Side-chain replacements in a minibinder against integration host factor subunit beta

The target was integration host factor subunit beta from Candidatus Hydrogenedentes: MTKRDLVIKVAERLGFTQNMVGDVVQATLDTVTDCLAKGHRLEIRNFGVFEVKKRDARIGRNPRTGQEVAIGEKRVATFKPGKALKEYVEGAGPRPTFDDQQTES

The starting binder was a helical minibinder of 93 residues: SIKEILEILADILEKLEEALEALIDLTQEGKISEKTAEKAINYLEKAIKVLENIFEEVEDEYDAEDEEDDEEFDAFENRMENFKEDLALWYNQ

Modelled complex:
Amino acid sequence: MTKRDLVIKVAERLGFTQNMVGDVVQATLDTVTDCLAKGHRLEIRNFGVFEVKKRDARIGRNPRTGQEVAIGEKRVATFKPGKALKEYVEGAGPRPTFDDQQTES
Amino acid sequence: SIKEILEILADILEKLEEALEALIDLTQEGKISEKTAEKAINYLEKAIKVLENIFEEVEDEYDAEDEEDDEEFDAFENRMENFKEDLALWYNQ
């Protein structure tokens, strides 16, 4: 499934045009991208956590030669699925809601 | 507890790190051929993959929304990634 397929499915679900939904999806992805680029954590309750892991620069060693090798700092964008999402995907729990317990859909 | 589990995994990783150091020493001292050393590197790659799979199963049992455990998971994962990077240096010139 691609971004285009997602937009089509959401547009059908909500009764909106594909162009309108496409703009919303793009803006959502851009906002997540900007959040992660700043190194900020984005948590969506019961869905999961978007975050950036930073690995510090260090000195490694080439096992073949024994020579020290400088390894640069790295930043890695990650998504960790929440417990409710993982349980639903495995068939072990109810469809999650992304609100507090007060909302039914 | 998650701390106890990660301590066990860290002990295993320490053994792998020690094995890599010994391999470097044996290779530099000429006590094993580069071909034999490469086989040992491949075995260490398999071992770290198994450890990574175990870590992922442990991580899956915990809620990512619980920030209390994130730092310990991240520290161990970073140490595993460092070990993988050290092994990969074998293939550099």
């Amino acid at each position: 499934m691609t971004k285009r397929d997602l937009v089509i499915k959401v547009a059908e679900r909500l009764g909106f045009t594909q162009n309108m939904v496409g703009d919303v999806v793009q803006a959502t992805l851009d906002t997540v991208t900007d959040c992660l680029a700043k190194g900020h954590r984005l948590e969506i309750r019961n869905f999961g956590v978007f975050e950036v892991k930073k690995r510090d620069a260090r000195i490694g060693r080439n096992p073949r030669t024994g020579q020290e090798v400088a390894i640069g700092e790295k930043r890695v964008a990650t998504f960790k699925p929440g417990k409710a999402l993982k349980e639903y995907v495995e068939g072990a729990g109810p469809r999650p809601t992304f609100d507090d317990q007060q909302t039914e859909s | 507890s998650i701390k106890e589990i990660l301590e066990i995994l860290a002990d295993i990783l320490e053994k792998l790190e020690e094995a890599l150091e010994a391999l470097i020493d044996l290779t530099q001292e000429g006590k094993i051929s580069e071909k034999t050393a490469e086989k040992a590197i491949n075995y260490l790659e398999k071992a770290i993959k198994v450890l990574e799979n175990i870590f992922e199963e442990v991580e899956d049992e915990y809620d990512a929304e619980d920030e209390e455990d994130d730092e310990e998971f991240d520290a161990f994962e970073n140490r595993m990634e460092n070990f993988k990077e050290d092994l990969a240096l074998w293939y550099n010139q």

The site was an extended surface rich in arginine and lysine. All three binder helices met the target's Arg61 to Gly66 segment, gathering around Pro63. Acidic residues along binder helix 3 paired with target Lys53, Arg55 and Arg58, and the binder loop before that helix lay near target Arg41, Glu43 and Lys80. All structures and binding changes described here were predicted by computation, and none was measured.

Each candidate was made from the template, meaning the best design so far, and compared with it.

The first candidate carried Glu34Trp in helix 2 and Asn78Asp in helix 3, and predicted affinity decreased. Glu34 had lain against target Arg64 and formed a salt bridge with it, which tryptophan cannot do, while Asn78 had only grazed target Arg55. The candidate could not be placed reliably on the target, so its own contacts were unknown.

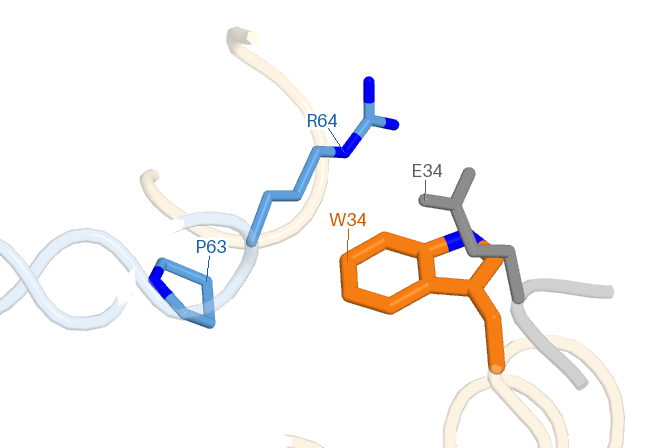
Glu34Trp beside target Pro63 and Arg64, with the old side chain in gray, the new one in orange and target residues in blue. The close-ups each come from a single predicted structure, whose polar contacts are dashed; some don't hold up in repeat predictions, and the text doesn't count them.

Leu20Tyr in helix 1 and Leu89His in helix 3 were together predicted to diminish binding sharply. Leu20 had rested on target Pro63, and Leu89 had fitted against target Gly60, Arg61, Asn62 and Val69. No dependable model of the complex emerged, but more polar, rigid rings may have been poor substitutes for leucine in these close contacts.

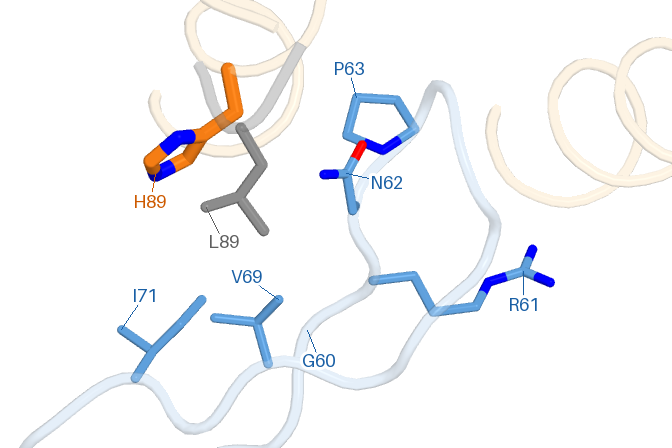
Leu89His with target Gly60 to Pro63, Val69 and Ile71.

With Asn82Tyr and Trp90Asp, both in helix 3, predicted affinity fell steeply. Asn82 had hydrogen-bonded to target Arg58, and Trp90 had covered target Pro63 and Arg64. Giving up a compact polar group and a broad ring together was a plausible cause, although the new binding arrangement was too uncertain to confirm it.

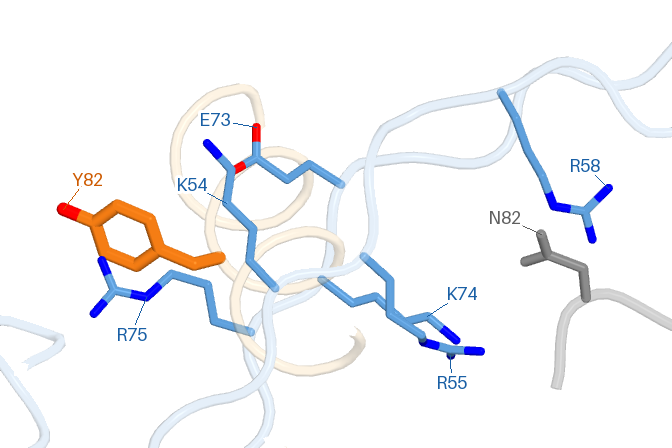
Asn82Tyr, laid onto the earlier design's pose, near target Lys54, Arg55, Arg58 and Glu73 to Arg75.

The loop replacements Glu65Arg and Asn92Gln left predicted affinity about the same. Glu65 had sat close to the like-charged target Glu43, but it also touched target Arg45 and hydrogen-bonded to the backbone of target Asn46. Arg65 made no lasting contact, and Gln92 stayed as peripheral as Asn92. Relief of the repulsion may have been offset by the lost contacts.

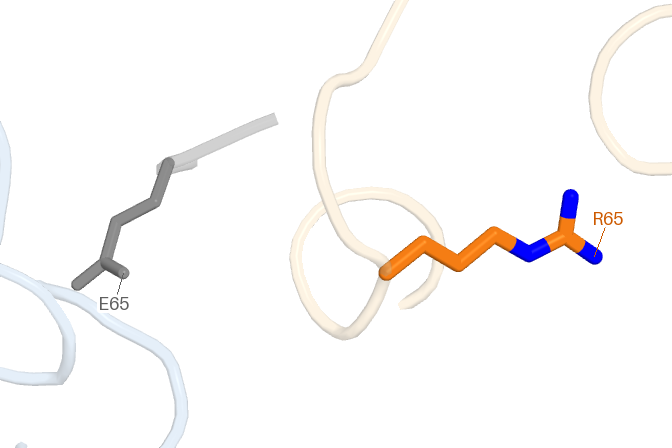
Glu65Arg, with the old binder laid onto the new pose and no target residue near enough to draw.

Thr27Val in helix 1 and Ala64Pro in the loop before helix 3 were expected to enhance affinity. Val27 settled against target Arg64, which threonine had only brushed. Pro64 kept alanine's backbone hydrogen bond to target Arg41 and its contact with target Lys80, and also reached target Val49 and Gly82. Binder Asp70 gained a salt bridge to target Lys80 as binder Glu59 lost one. Added nonpolar contact, and perhaps a loop stiffened by proline, could explain the gain, though neither replacement was tested alone. This candidate became the template.

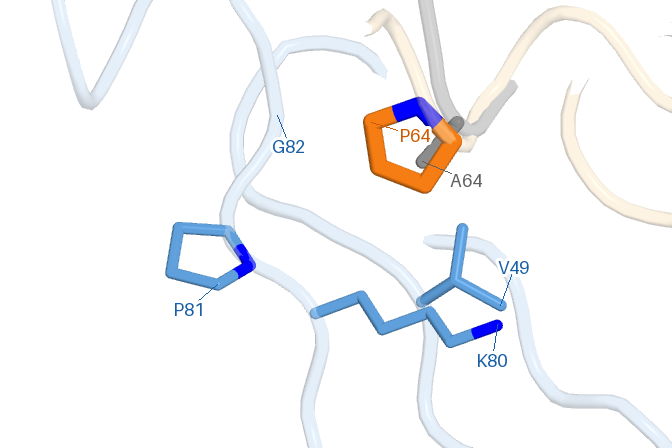
Ala64Pro with target Val49, Lys80, Pro81 and Gly82.

Combining Glu34Trp with Trp90Glu made little difference to predicted affinity. Glu90 scarcely reached target Pro63 and Arg64, but Trp34 now lay against both, at the price of the Glu34 salt bridge. Binder Leu20 and Ile41 lost contact with target Pro63. The new tryptophan may have stood in for the old one from another helix, so the result did not show that a ring was dispensable here.

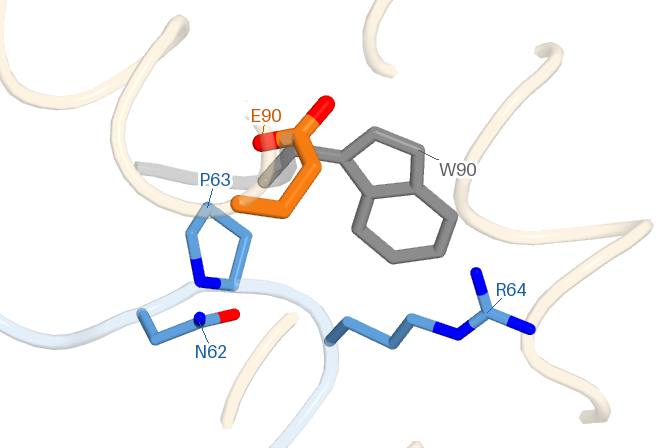
Trp90Glu beside target Asn62, Pro63 and Arg64.

The next candidate, Glu85Tyr in helix 3 with Asn92Leu, was predicted to bind about as well as the template. Glu85 had formed salt bridges with target Arg55 and Arg58, whereas Tyr85 leaned on target Ile71. Leu92 gained a backbone hydrogen bond to target Asn62. Charge pairing seemed to have been traded for other contacts of similar worth.

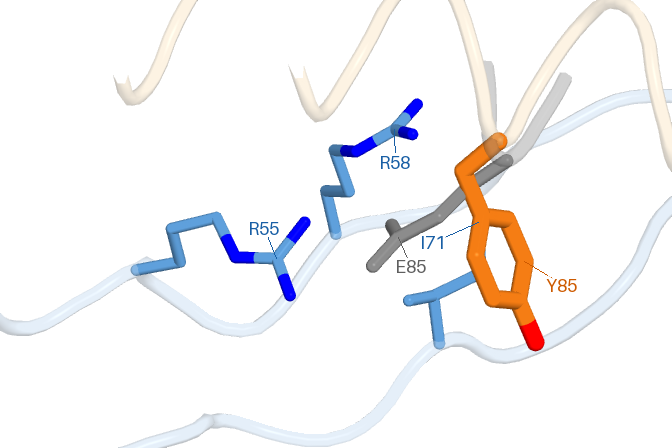
Glu85Tyr among target Arg55, Arg58 and Ile71.

After Gln28Lys in helix 1 and Trp90Tyr, predicted affinity held roughly steady. Lys28 still touched target Gly66, but lost glutamine's hydrogen bond to the target backbone and brought a positive charge near target Arg61. Tyr90 reproduced tryptophan's contacts with target Pro63 and Arg64, suggesting that a smaller aromatic ring could serve there.

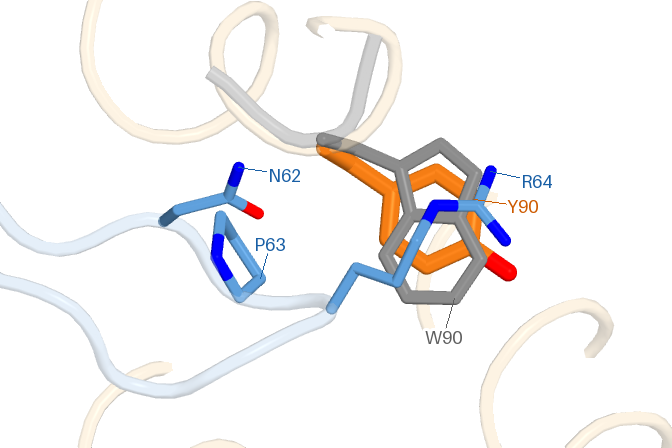
Trp90Tyr beside target Asn62, Pro63 and Arg64.

Pro64Glu with Trp90Phe was expected to reduce affinity. Glu64 held none of proline's contacts with target Arg41, Val49, Lys80 and Gly82, and nearby binder Asp60 and Tyr62 lost their backbone hydrogen bonds to target Lys86. Phe90 retained the contacts of tryptophan. The loop was therefore the likelier source of the decline, with a flexible, charged side chain replacing a compact nonpolar ring.

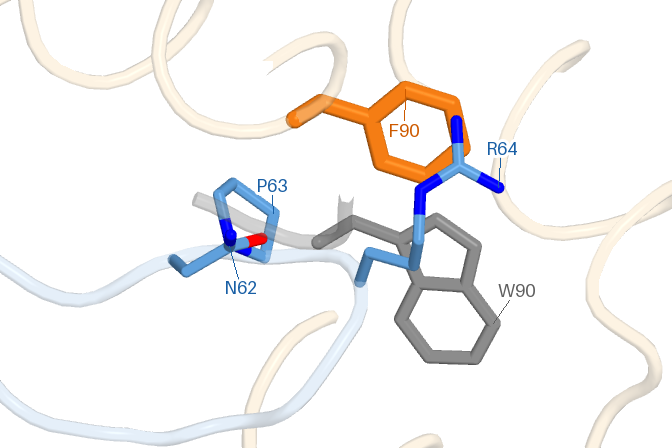
Trp90Phe next to target Asn62, Pro63 and Arg64.

When Asp86Ala and Leu89Ala were made in helix 3, predicted affinity fell. Ala86 could not keep the salt bridge to target Arg58. Ala89 touched only target Pro63, leaving the surface around target Gly60 and Val69 that leucine had covered, and binder Leu20 and Ile41 came away from Pro63. Lost charge pairing, lost bulk or both could have been responsible.

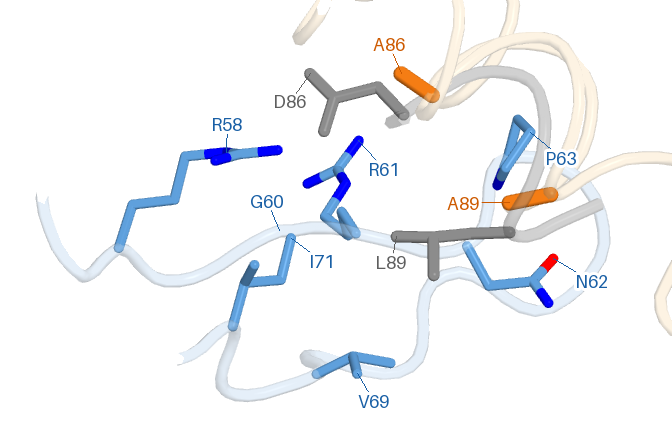
Leu89Ala and Asp86Ala with target Arg58, Gly60 to Pro63, Val69 and Ile71.

Asn82Phe and Trp90Tyr, both in helix 3, were expected to reduce affinity. Phe82 lay against target Arg55 and Arg58 and kept the backbone hydrogen bond to Arg58, but its ring could not make asparagine's side-chain hydrogen bonds to the two arginines. Binder Gln28 also lost its hydrogen bond to the backbone of target Arg64. Since Tyr90 kept tryptophan's contacts and had seemed tolerated before, the missing polar group at position 82 was the more probable cause.

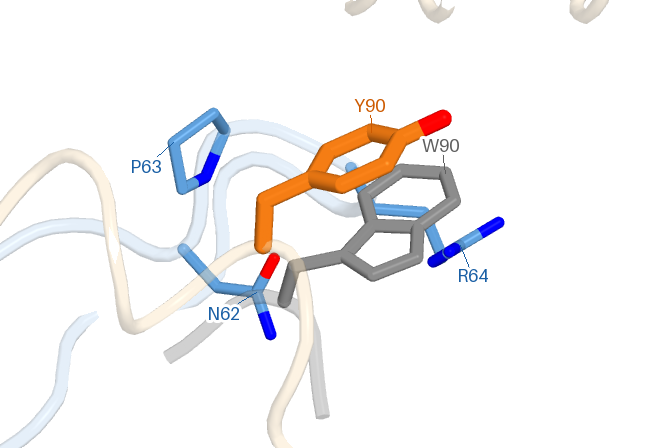
Trp90Tyr with target Asn62, Pro63 and Arg64.

The pair Leu20Trp and Leu89Thr was predicted to diminish binding. Trp20 met target Pro63 as leucine had, but binder Ile41 no longer did. Thr89 only skimmed target Arg61 to Pro63 and lacked the backbone hydrogen bond to target Asn62. Threonine was probably too short and polar to fill leucine's place, though crowding by Trp20 could also have contributed.

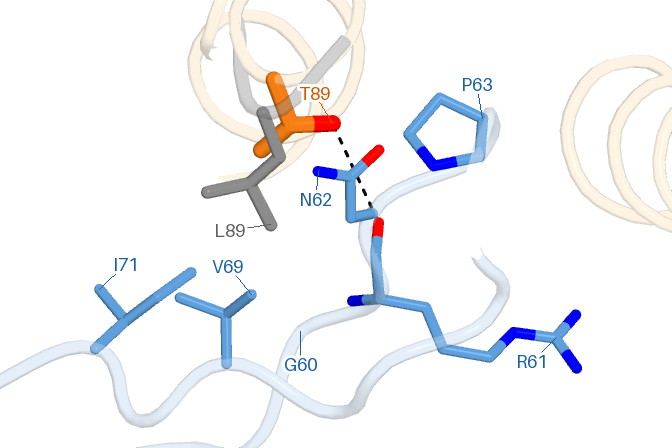
Leu89Thr with target Gly60 to Pro63, Val69 and Ile71.

For Gln28Met with Asp86Glu, predicted affinity decreased. Met28 stayed against target Thr65 and Gly66 but lost glutamine's hydrogen bond to the backbone of target Arg64. Glu86 preserved the salt bridge to target Arg58, while binder Asn78 slipped off target Arg55. These contacts did not clearly explain the result, since the Lys28 candidate had lost the same hydrogen bond without evident cost.

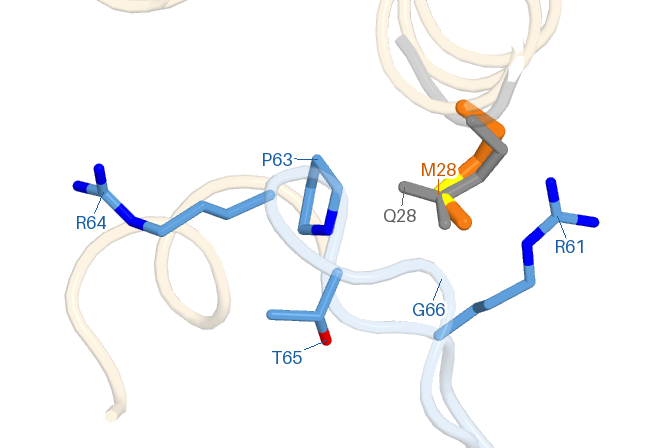
Gln28Met near target Arg61 and Pro63 to Gly66.

With Glu65Phe in the loop and Glu67Arg at the start of helix 3, predicted affinity rose. Phe65 removed a negative charge from beside target Glu43 and spread across target Glu43, Ile44, Arg45, Gly48, Val49 and Gly82. Glu67 had hardly reached target Arg41, whereas Arg67 lay against it despite their like charges and formed a salt bridge with target Glu43. Covering a partly nonpolar patch and complementing a local negative charge probably both helped, but their shares could not be separated. This candidate became the template.

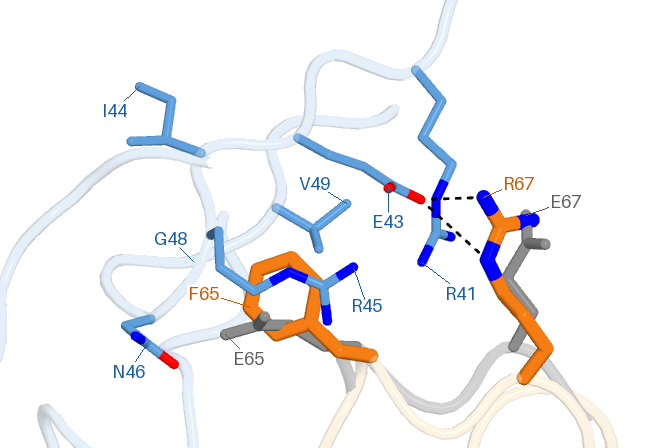
Glu65Phe and Glu67Arg with target Arg41, Glu43 to Asn46, Gly48 and Val49.

Gln28Lys and Trp90Tyr were then tried on this template, and predicted affinity was essentially unchanged. Lys28 gave up a hydrogen bond to the backbone of target Thr65 and sat near the positive target Arg61, while Tyr90 maintained the contacts with target Pro63 and Arg64. The pair again appeared to be tolerated without offering an advantage.

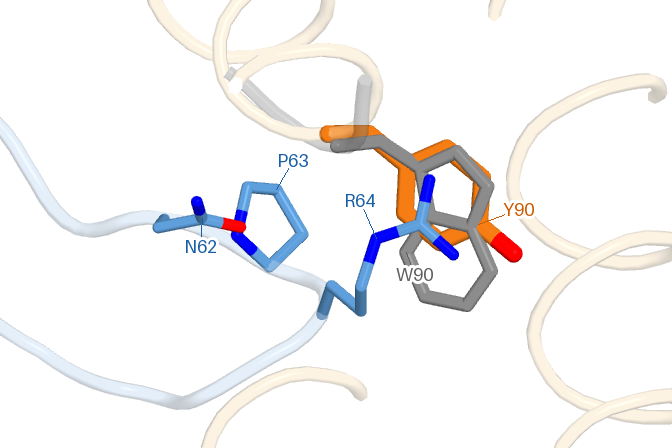
Trp90Tyr alongside target Asn62, Pro63 and Arg64.

A candidate bearing Tyr62Ile in the loop and Trp90Tyr was expected to have reduced affinity. Tyr62 had made a backbone hydrogen bond to target Lys86, but Ile62 found no stable contact. Binder Asp63 also parted from target Lys83, and binder Phe65 from target Gly82. Because Tyr90 kept its usual contacts, the likelier explanation was that the beta-branched isoleucine altered the shape of the loop.

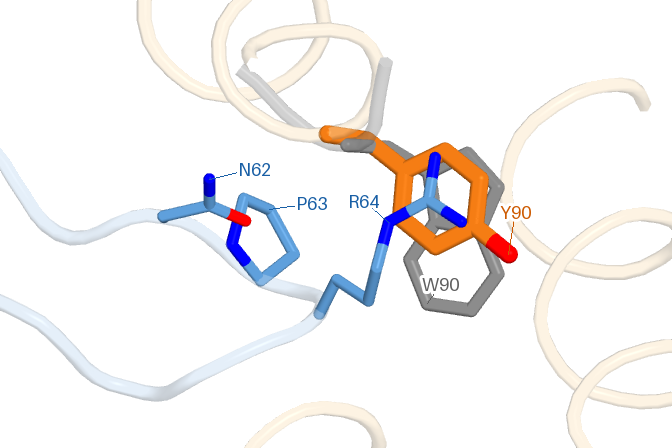
Trp90Tyr near target Asn62, Pro63 and Arg64.

The best design overall carried Thr27Val, Ala64Pro, Glu65Phe and Glu67Arg. Its predicted affinity was far higher than that of the starting binder, and its interface was modelled with moderate confidence.

Its sequence was: SIKEILEILADILEKLEEALEALIDLVQEGKISEKTAEKAINYLEKAIKVLENIFEEVEDEYDPFDREDDEEFDAFENRMENFKEDLALWYNQ

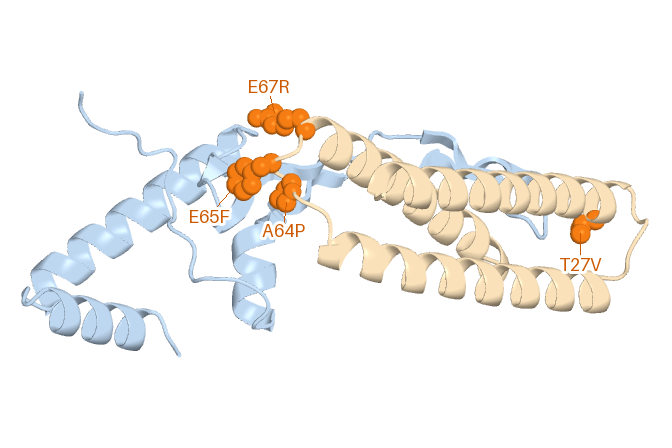
The whole final complex, with the target in pale blue, the binder in pale orange and side chains that differ from the start as orange spheres.

Taken together, the predictions favored a binder with nonpolar contacts at both ends of the site and charge pairing between them. At one end, binder Pro64 and Phe65 supplied a rigid ring and an aromatic face for the patch around target Val49 and Gly82, with binder Arg67 opposite target Glu43. At the other, binder Leu20, Ile24, Ile41 and an aromatic residue at position 90 surrounded target Pro63, while binder Leu89 filled the space beside target Gly60 and Val69. In between, binder Asp70, Asp74, Glu77, Glu85 and Asp86 met the target's lysines and arginines, and binder Asn82 hydrogen-bonded to target Arg55 and Arg58.

The predictions disfavored candidates with small or polar residues at binder position 89, aromatics at 20 or 82, glutamate at 64, isoleucine at 62, or alanine or glutamate at 86. Since replacements always came in pairs, each of these preferences remained an inference.